# Mutating a minibinder against a deazaflavin-dependent oxidoreductase

The starting design is a 93-residue minibinder that lays a short strand and two of its helices against a nitroreductase family deazaflavin-dependent oxidoreductase from Micromonosporaceae. All structures and binding effects here are predicted by computer, not measured in a laboratory.

Target sequence: MMLRLAGHAAFADLEHVGRRSGRIRHTPVRAFRVGDTVVVGLNFGPRSDWFKNITKAGSSRMLLGKEYLELGAPRIVPAEIGTQGIPSRPFRFALRYLARTKECVVLPIMMSRPVR

Starting design: MEEEYDLDKLMQMYQENWVKYQKLAAKAKAAEKKTGDKEIKEILKELKKSMALLKKAAKNLDKDPIFYIDAVFALMPDADYLKDELELEMAKQ

Co-folded model of the target and the binder:
Amino acid sequence: MMLRLAGHAAFADLEHVGRRSGRIRHTPVRAFRVGDTVVVGLNFGPRSDWFKNITKAGSSRMLLGKEYLELGAPRIVPAEIGTQGIPSRPFRFALRYLARTKECVVLPIMMSRPVR
Amino acid sequence: MEEEYDLDKLMQMYQENWVKYQKLAAKAKAAEKKTGDKEIKEILKELKKSMALLKKAAKNLDKDPIFYIDAVFALMPDADYLKDELELEMAKQ
Repeated sequence: MMLRLAGHAAFADLEHVGRRSGRIRHTPVRAFRVGDTVVVGLNFGPRSDWFKNITKAGSSRMLLGKEYLELGAPRIVPAEIGTQGIPSRPFRFALRYLARTKECVVLPIMMSRPVR
Repeated sequence: MEEEYDLDKLMQMYQENWVKYQKLAAKAKAAEKKTGDKEIKEILKELKKSMALLKKAAKNLDKDPIFYIDAVFALMPDADYLKDELELEMAKQ
């Protein structure tokens, strides 16, 4: 049986460092670039492994679309604040998803470079 | 713009990850009982929370996919990562 989703962001590759091991990990996340930040839904709350890792490190990297991003310390904000600036028409499912989680993670972009 | 997911494949991914999490939780529980180690106890707590979320996602995947598909994909690599973290902490004992 096939499930169809429209209006969601594509998966980004979040690179994060294991908080005990120091090893580089990769987790697929739904992410949106909003100005000089990246917004990621916090659908599992603050208990997710990737969130704990980037919180401890204070930094992470992300392949988002055609950009490699170096990201700063994460902040948890209310979803209605963190989703300001996300276009509603192309992302209506993603915005409905974010509203249900109450909160999202905002990551400042410290450096951005194109994939080539 | 539109994504398609095979529900049978998603349920297979869930089942494979569920088995990984069950084995890890049993290993962490036994290690915590033996050592009383604080970090192992925290890993066990995280495993139990991830398992609860993964089970909820699988139960609701067909009727609320926009919310729960991401749980399957995000929690899948976490099993392997938490295994590495647990084994590191166990090696310290």

The binder's strand pairs with the target's N-terminal strand. Helix 3 runs across target Phe11, Phe44 and Tyr97 and ends in acidic residues facing target Arg20, Arg23 and Arg25. Helix 2 reaches target Arg20, Arg47 and Lys52. Every mutation is in the binder, and each candidate is compared with the baseline, the best design so far.

## E3M+Y5M+P77T

E3M+Y5M+P77T is predicted to destabilize the complex. Binder Glu3 and Tyr5 made backbone hydrogen bonds to target Leu5 and Leu3, and both engaged target Arg30. The methionines only graze the target. Binder Thr77 settles against target Thr27 and Pro28, but that apparently cannot offset the loosened strand.

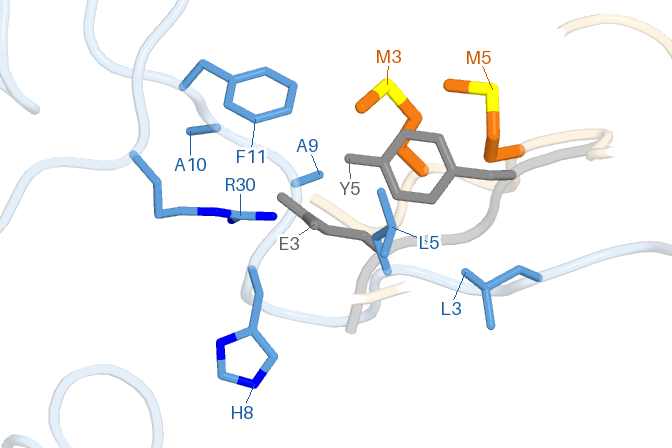
E3M and Y5M near target Leu3, Leu5 and Arg30, with old side chains gray, new ones orange and target residues blue. Only one of the repeated predictions is pictured each time, with dashes for its possible hydrogen bonds; the discussion ignores those that don't recur across predictions.

## F67L+I69F+E85T

With F67L+I69F+E85T, predicted binding is far weaker, and no reliable pose emerges. In the baseline, binder Phe67 rests against target Tyr97 and Arg100, binder Ile69 against target Leu5, and binder Glu85 forms salt bridges with target Arg20 and Arg25. Threonine cannot replace that charge, though any of the mutations could contribute.

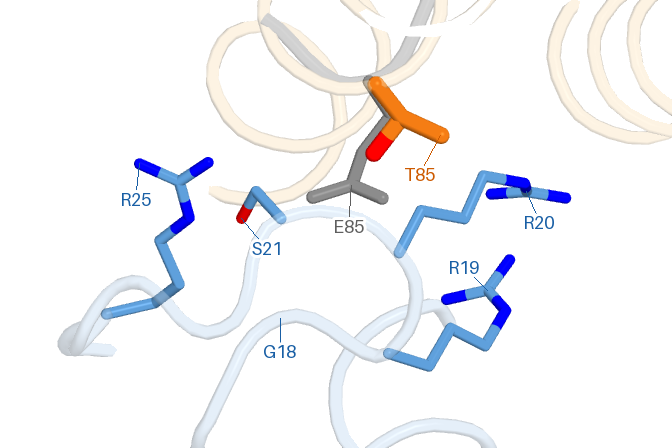
E85T, laid onto the baseline pose, near target Arg20, Ser21 and Arg25.

## D6F+L53Y+I66E

D6F+L53Y+I66E is expected to reduce affinity sharply, leaving the binder's placement uncertain. Binder Asp6 touched target Met2, and binder Leu53 touched target Phe44. Binder Ile66 lay among target His8, Phe93 and Tyr97, where a charge is plausibly costly, although this candidate cannot isolate it.

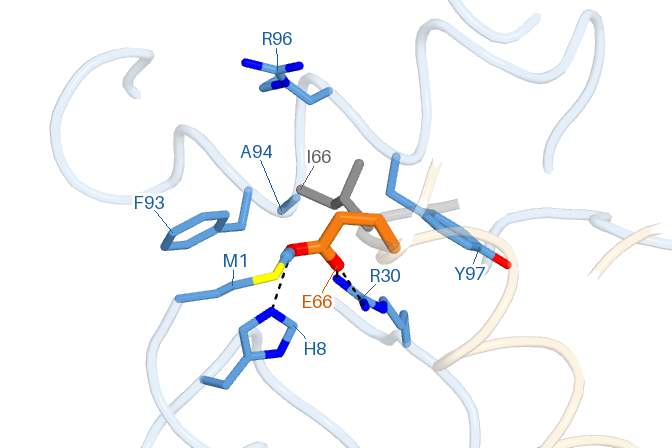
I66E near target His8, Phe93 and Tyr97.

## D6T

The modelled interface deteriorates with D6T. Threonine keeps aspartate's contact with target Met2, so the local contacts offer no explanation. Nearby, binder Glu3 loses its salt bridge to target Arg30 and binder Leu7 leaves target Leu3, suggesting a shifted strand.

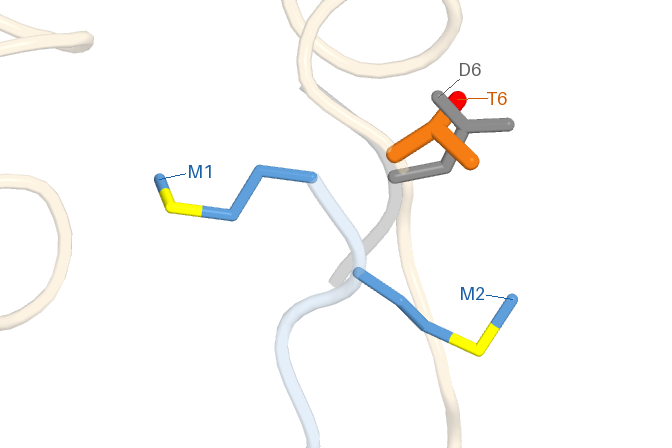
D6T beside target Met1 and Met2.

## E3L

The E3L candidate is expected to be a weaker binder. Leucine preserves the backbone hydrogen bond to target Leu5, but exchanges the salt bridge with target Arg30 for contact with target Ala10. For this branched side chain, the exchange seems not to pay.

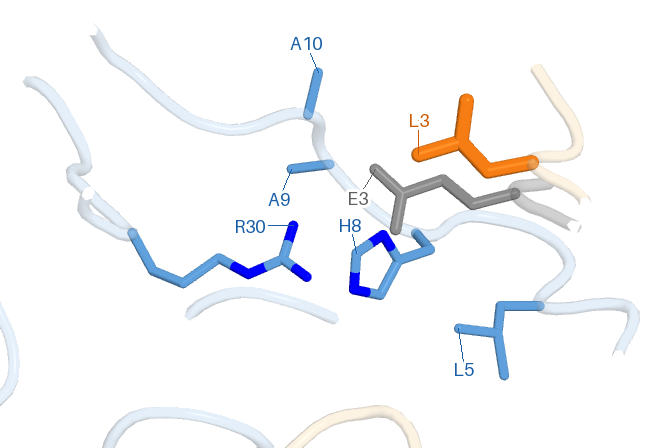
E3L near target Leu5, Ala10 and Arg30.

## E42K+D70E+P77A

E42K+D70E+P77A is predicted to destabilize the complex severely. Binder Glu42 paired with target Lys52; lysine gives that up and sits near the like charge of target Arg20. Binder Glu46 also loses target Lys52. Binder Glu70 retains the bridge to target Arg30 and binder Ala77 meets target Thr27, leaving the charge reversal as the likeliest suspect.

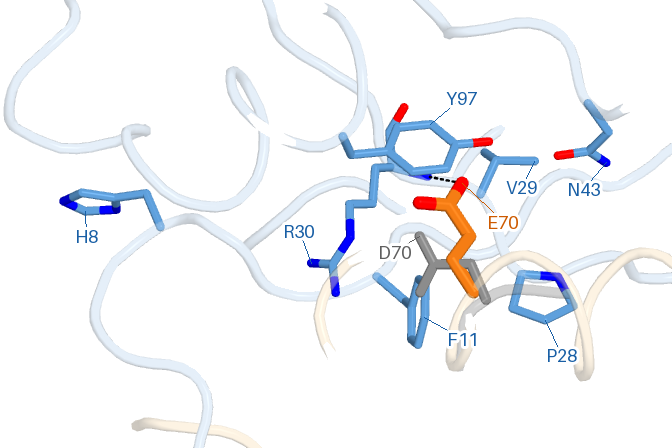
D70E among target Phe11, Val29, Arg30 and Tyr97.

## E3M

E3M alone leaves predicted binding essentially unchanged, so the baseline stays. Like leucine, methionine keeps the backbone bond to target Leu5, touches target Ala10 and forfeits the bridge to target Arg30. That bridge is therefore replaceable. Methionine's flexibility may help, but the contacts do not explain why it fares better than leucine.

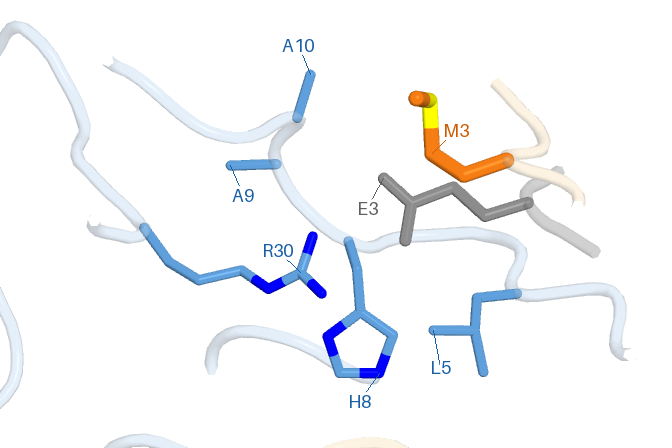
E3M near target Leu5, Ala10 and Arg30.

## E2Q+D8E+F67R

Predicted binding is much weaker for E2Q+D8E+F67R. Binder Gln2 loses the contact with target Arg4, and binder Glu8 finds no stable partner. Binder Arg67 merely brushes target Tyr97 and Leu98, while binder Asp64 loses its bridge to target Arg100. A positive charge probably suits this neighborhood less than phenylalanine did.

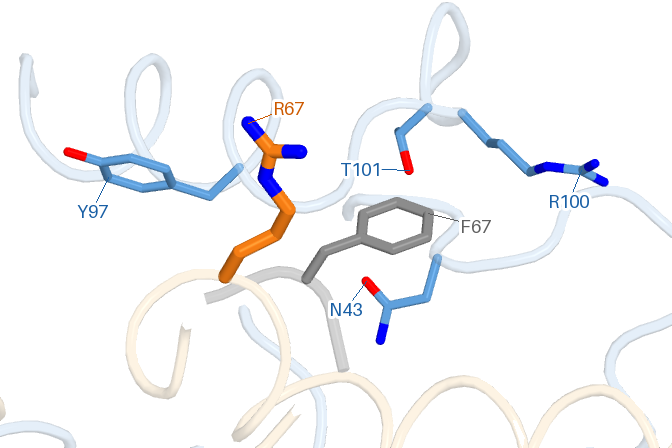
F67R near target Asn43, Tyr97 and Arg100.

## E3M+K49E+F67I

E3M+K49E+F67I is predicted to stabilize the complex and becomes the baseline. Binder Lys49 lay against the equally positive target Arg47, whereas glutamate pairs with target Lys52, although binder Glu46 loses that partner. Binder Ile67 keeps target Arg100 and trades target Tyr97 for Asn43, and binder Met3 meets target His8. Better charge matching is a plausible benefit, but the mutations arrive together.

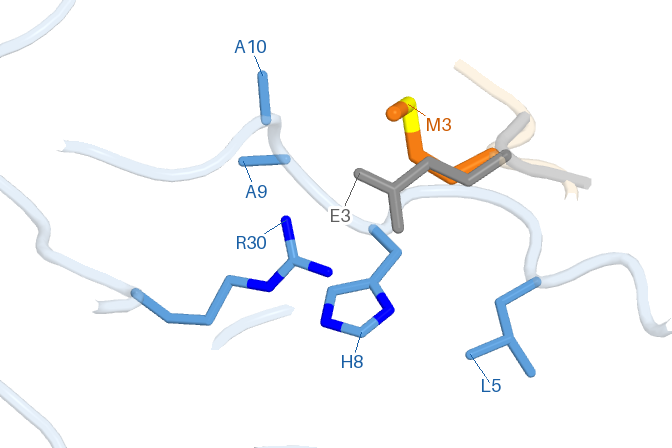
E3M near target Leu5, His8 and Arg30.

## Y5F+D70N+A71G

Y5F+D70N+A71G is expected to reduce affinity. Binder Phe5 maintains strand pairing but lacks the hydroxyl that bonded to target Arg30. Binder Asn70 loses the salt bridge to that same arginine and a hydrogen bond to target Tyr97. Binder Gly71 hardly reaches target Phe44, which alanine's methyl group touched. Each loss could contribute.

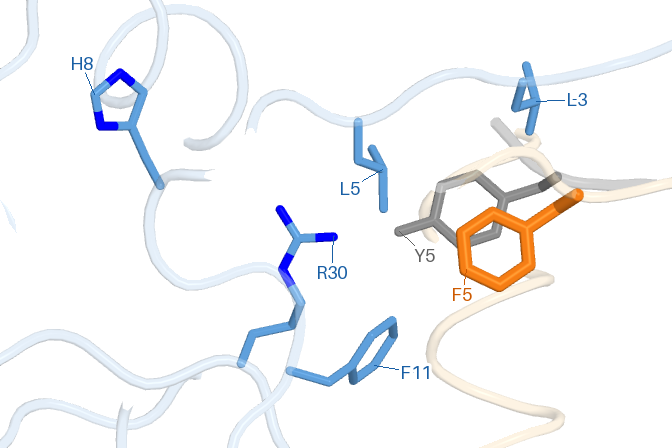
Y5F near target Leu5, Phe11 and Arg30.

## E2D+E49R+A71S

The modelled interface deteriorates greatly with E2D+E49R+A71S, and no trustworthy pose remains. In the baseline, binder Glu2 and Glu49 pair with target Arg4 and Lys52, and binder Ala71 touches target Phe44. Shortening one acid, reversing the other's charge or putting a hydroxyl against the ring might each be responsible.

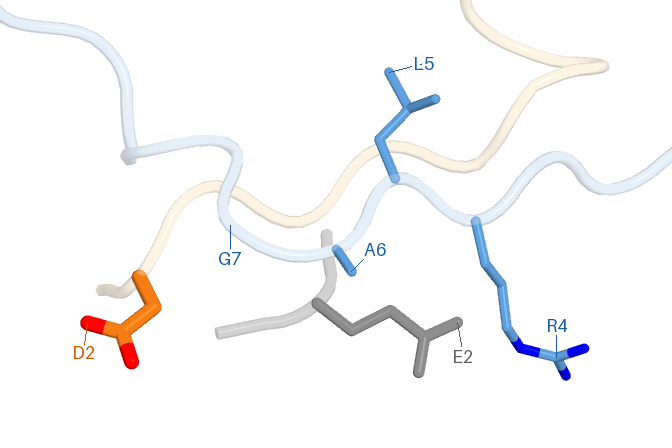
E2D, laid onto the baseline pose, near target Arg4 and Ala6.

## M1Q+E4G+Y81F

M1Q+E4G+Y81F is expected to be a far weaker binder, with no dependable pose. Binder Met1 bonded through its backbone to target Gly7. Glycine removes binder Glu4's bridge to target Arg4 and generally favors strands poorly. Phenylalanine lacks the hydroxyl of binder Tyr81, which hydrogen-bonded to the backbone of target His26. These effects cannot be separated.

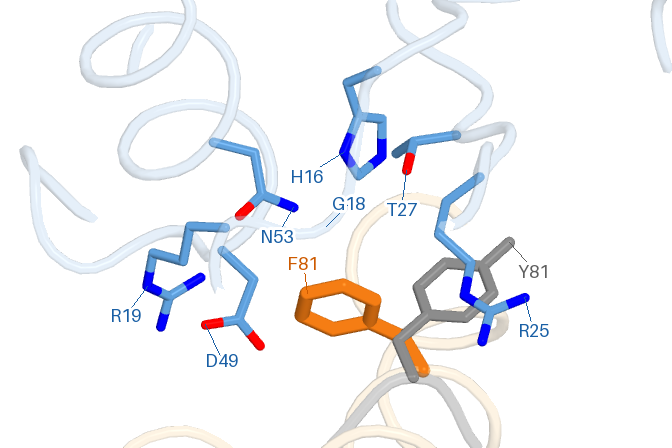
Y81F near target His16, Arg25 and Thr27.

## M3E

Predicted binding is weaker after the reversion M3E. Glutamate recovers the bridge to target Arg30 but gives up methionine's contact with target His8. Methionine made no clear difference in the starting design, so its value apparently depends on having binder Glu49, Ile67 or both.

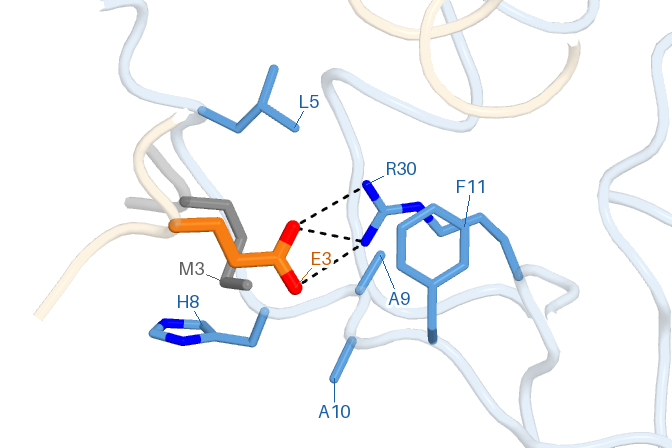
M3E near target Leu5, His8 and Arg30.

## M1A+E49D+A57V

M1A+E49D+A57V is predicted to destabilize the complex. Binder Ala1 keeps the backbone bond to target Gly7, and binder position 57 has no lasting contact before or after. Binder Asp49 switches from target Lys52 to Arg47, while binder Ile66 loses target Tyr97 and binder Glu46 nears the like charge of target Asp49. With salt bridges also gained, no clear cause stands out.

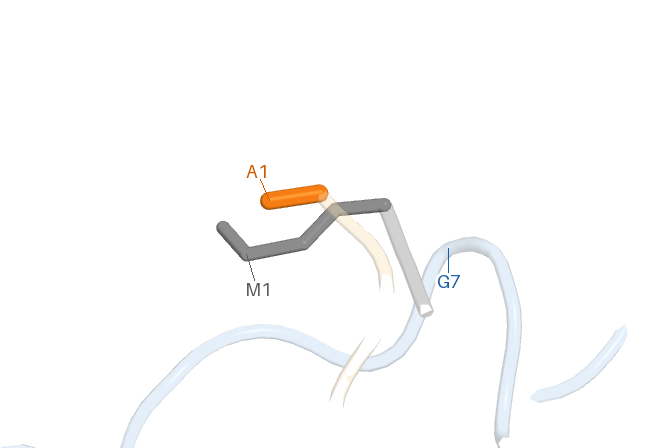
M1A beside target Gly7.

## E85Q

E85Q alone is expected to reduce affinity drastically, and the pose becomes unreliable. Binder Glu85 hydrogen-bonded to the target's Arg20–Ser21 loop and formed a salt bridge with target Arg25. Glutamine is similar in size but neutral, suggesting that the negative charge anchors this end of helix 3. The earlier candidate containing E85T fits that reading.

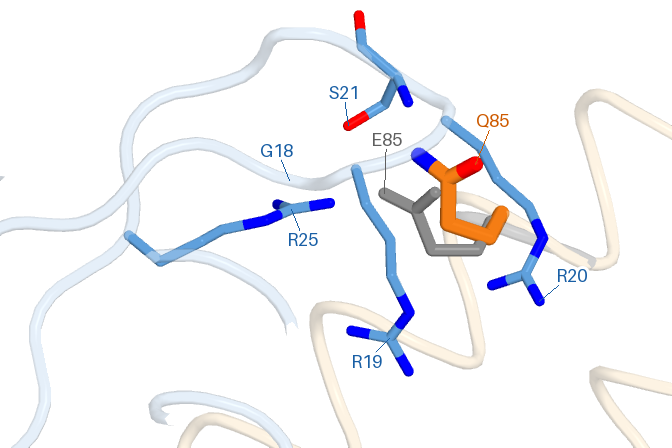
E85Q, laid onto the baseline pose, near target Arg20, Ser21 and Arg25.

## A74E

The modelled interface improves with A74E, which joins the baseline. Binder Ala74 only skimmed target Thr27 and Pro28. Glutamate extends against target Phe44 and Trp50 and hydrogen-bonds to the latter, probably filling unused space while giving its carboxylate a partner. Binder Glu42 and Glu46 also take over target Lys52 from binder Glu49.

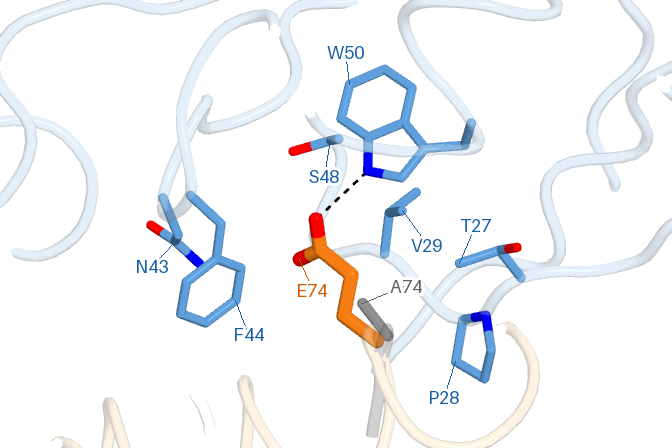
A74E near target Pro28, Phe44 and Trp50.

## E4N

The E4N candidate is expected to be a weaker binder, so the baseline stands. Binder Glu4 lay against target Met2 and Arg4 and formed a salt bridge with the arginine. Shorter, neutral asparagine scarcely reaches either, suggesting that length, charge or both matter here.

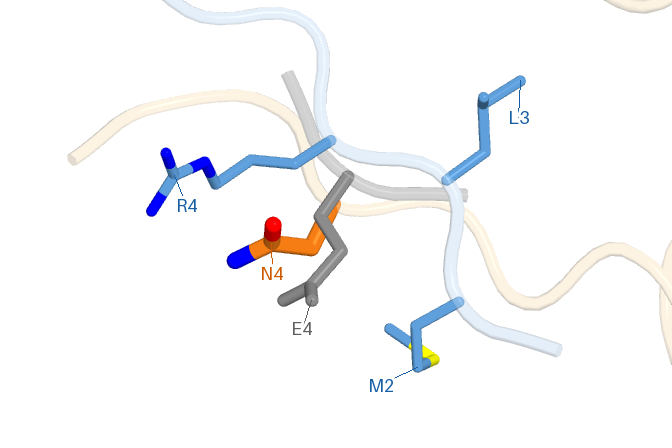
E4N beside target Met2, Leu3 and Arg4.

## The best design

The best design carries E3M+K49E+F67I+A74E. Its predicted binding is far stronger than that of the starting design, and its interface is modelled with confidence.

Final sequence: MEMEYDLDKLMQMYQENWVKYQKLAAKAKAAEKKTGDKEIKEILKELKESMALLKKAAKNLDKDPIIYIDAVFELMPDADYLKDELELEMAKQ

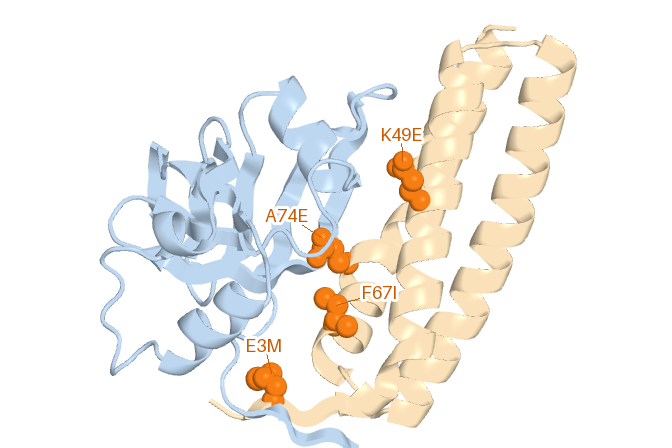
The final complex, with the target pale blue, the binder pale orange and side chains that differ from the start as orange spheres.

## What this target wants

The predictions favor an acidic binder face against this arginine-rich surface. The clearest case is binder Glu85, beside target Arg20 and Arg25, followed by binder Glu4 at target Arg4. Glutamates at binder positions 42, 46 and 49 also appear to suit the region around target Arg47 and Lys52, though that evidence comes from combined mutations.

Along the binder's strand, the predictions favor intact backbone pairing, methionine at position 3 in the final context, aspartate over threonine at 6, and probably tyrosine at 5. Together with binder Asp70, that tyrosine holds target Arg30.

On helix 3, the favored design places isoleucines at 66 and 67 and alanine at 71 against the aromatic surface of target Tyr97 and Phe44, with binder Tyr81 against target His26. Binder position 74 benefits from a glutamate that reaches and hydrogen-bonds to target Trp50.

The predictions argue against neutralizing binder Glu85 or Glu4 and, more tentatively, against positive charges at binder positions 42, 49 and 67 or a negative one at 66.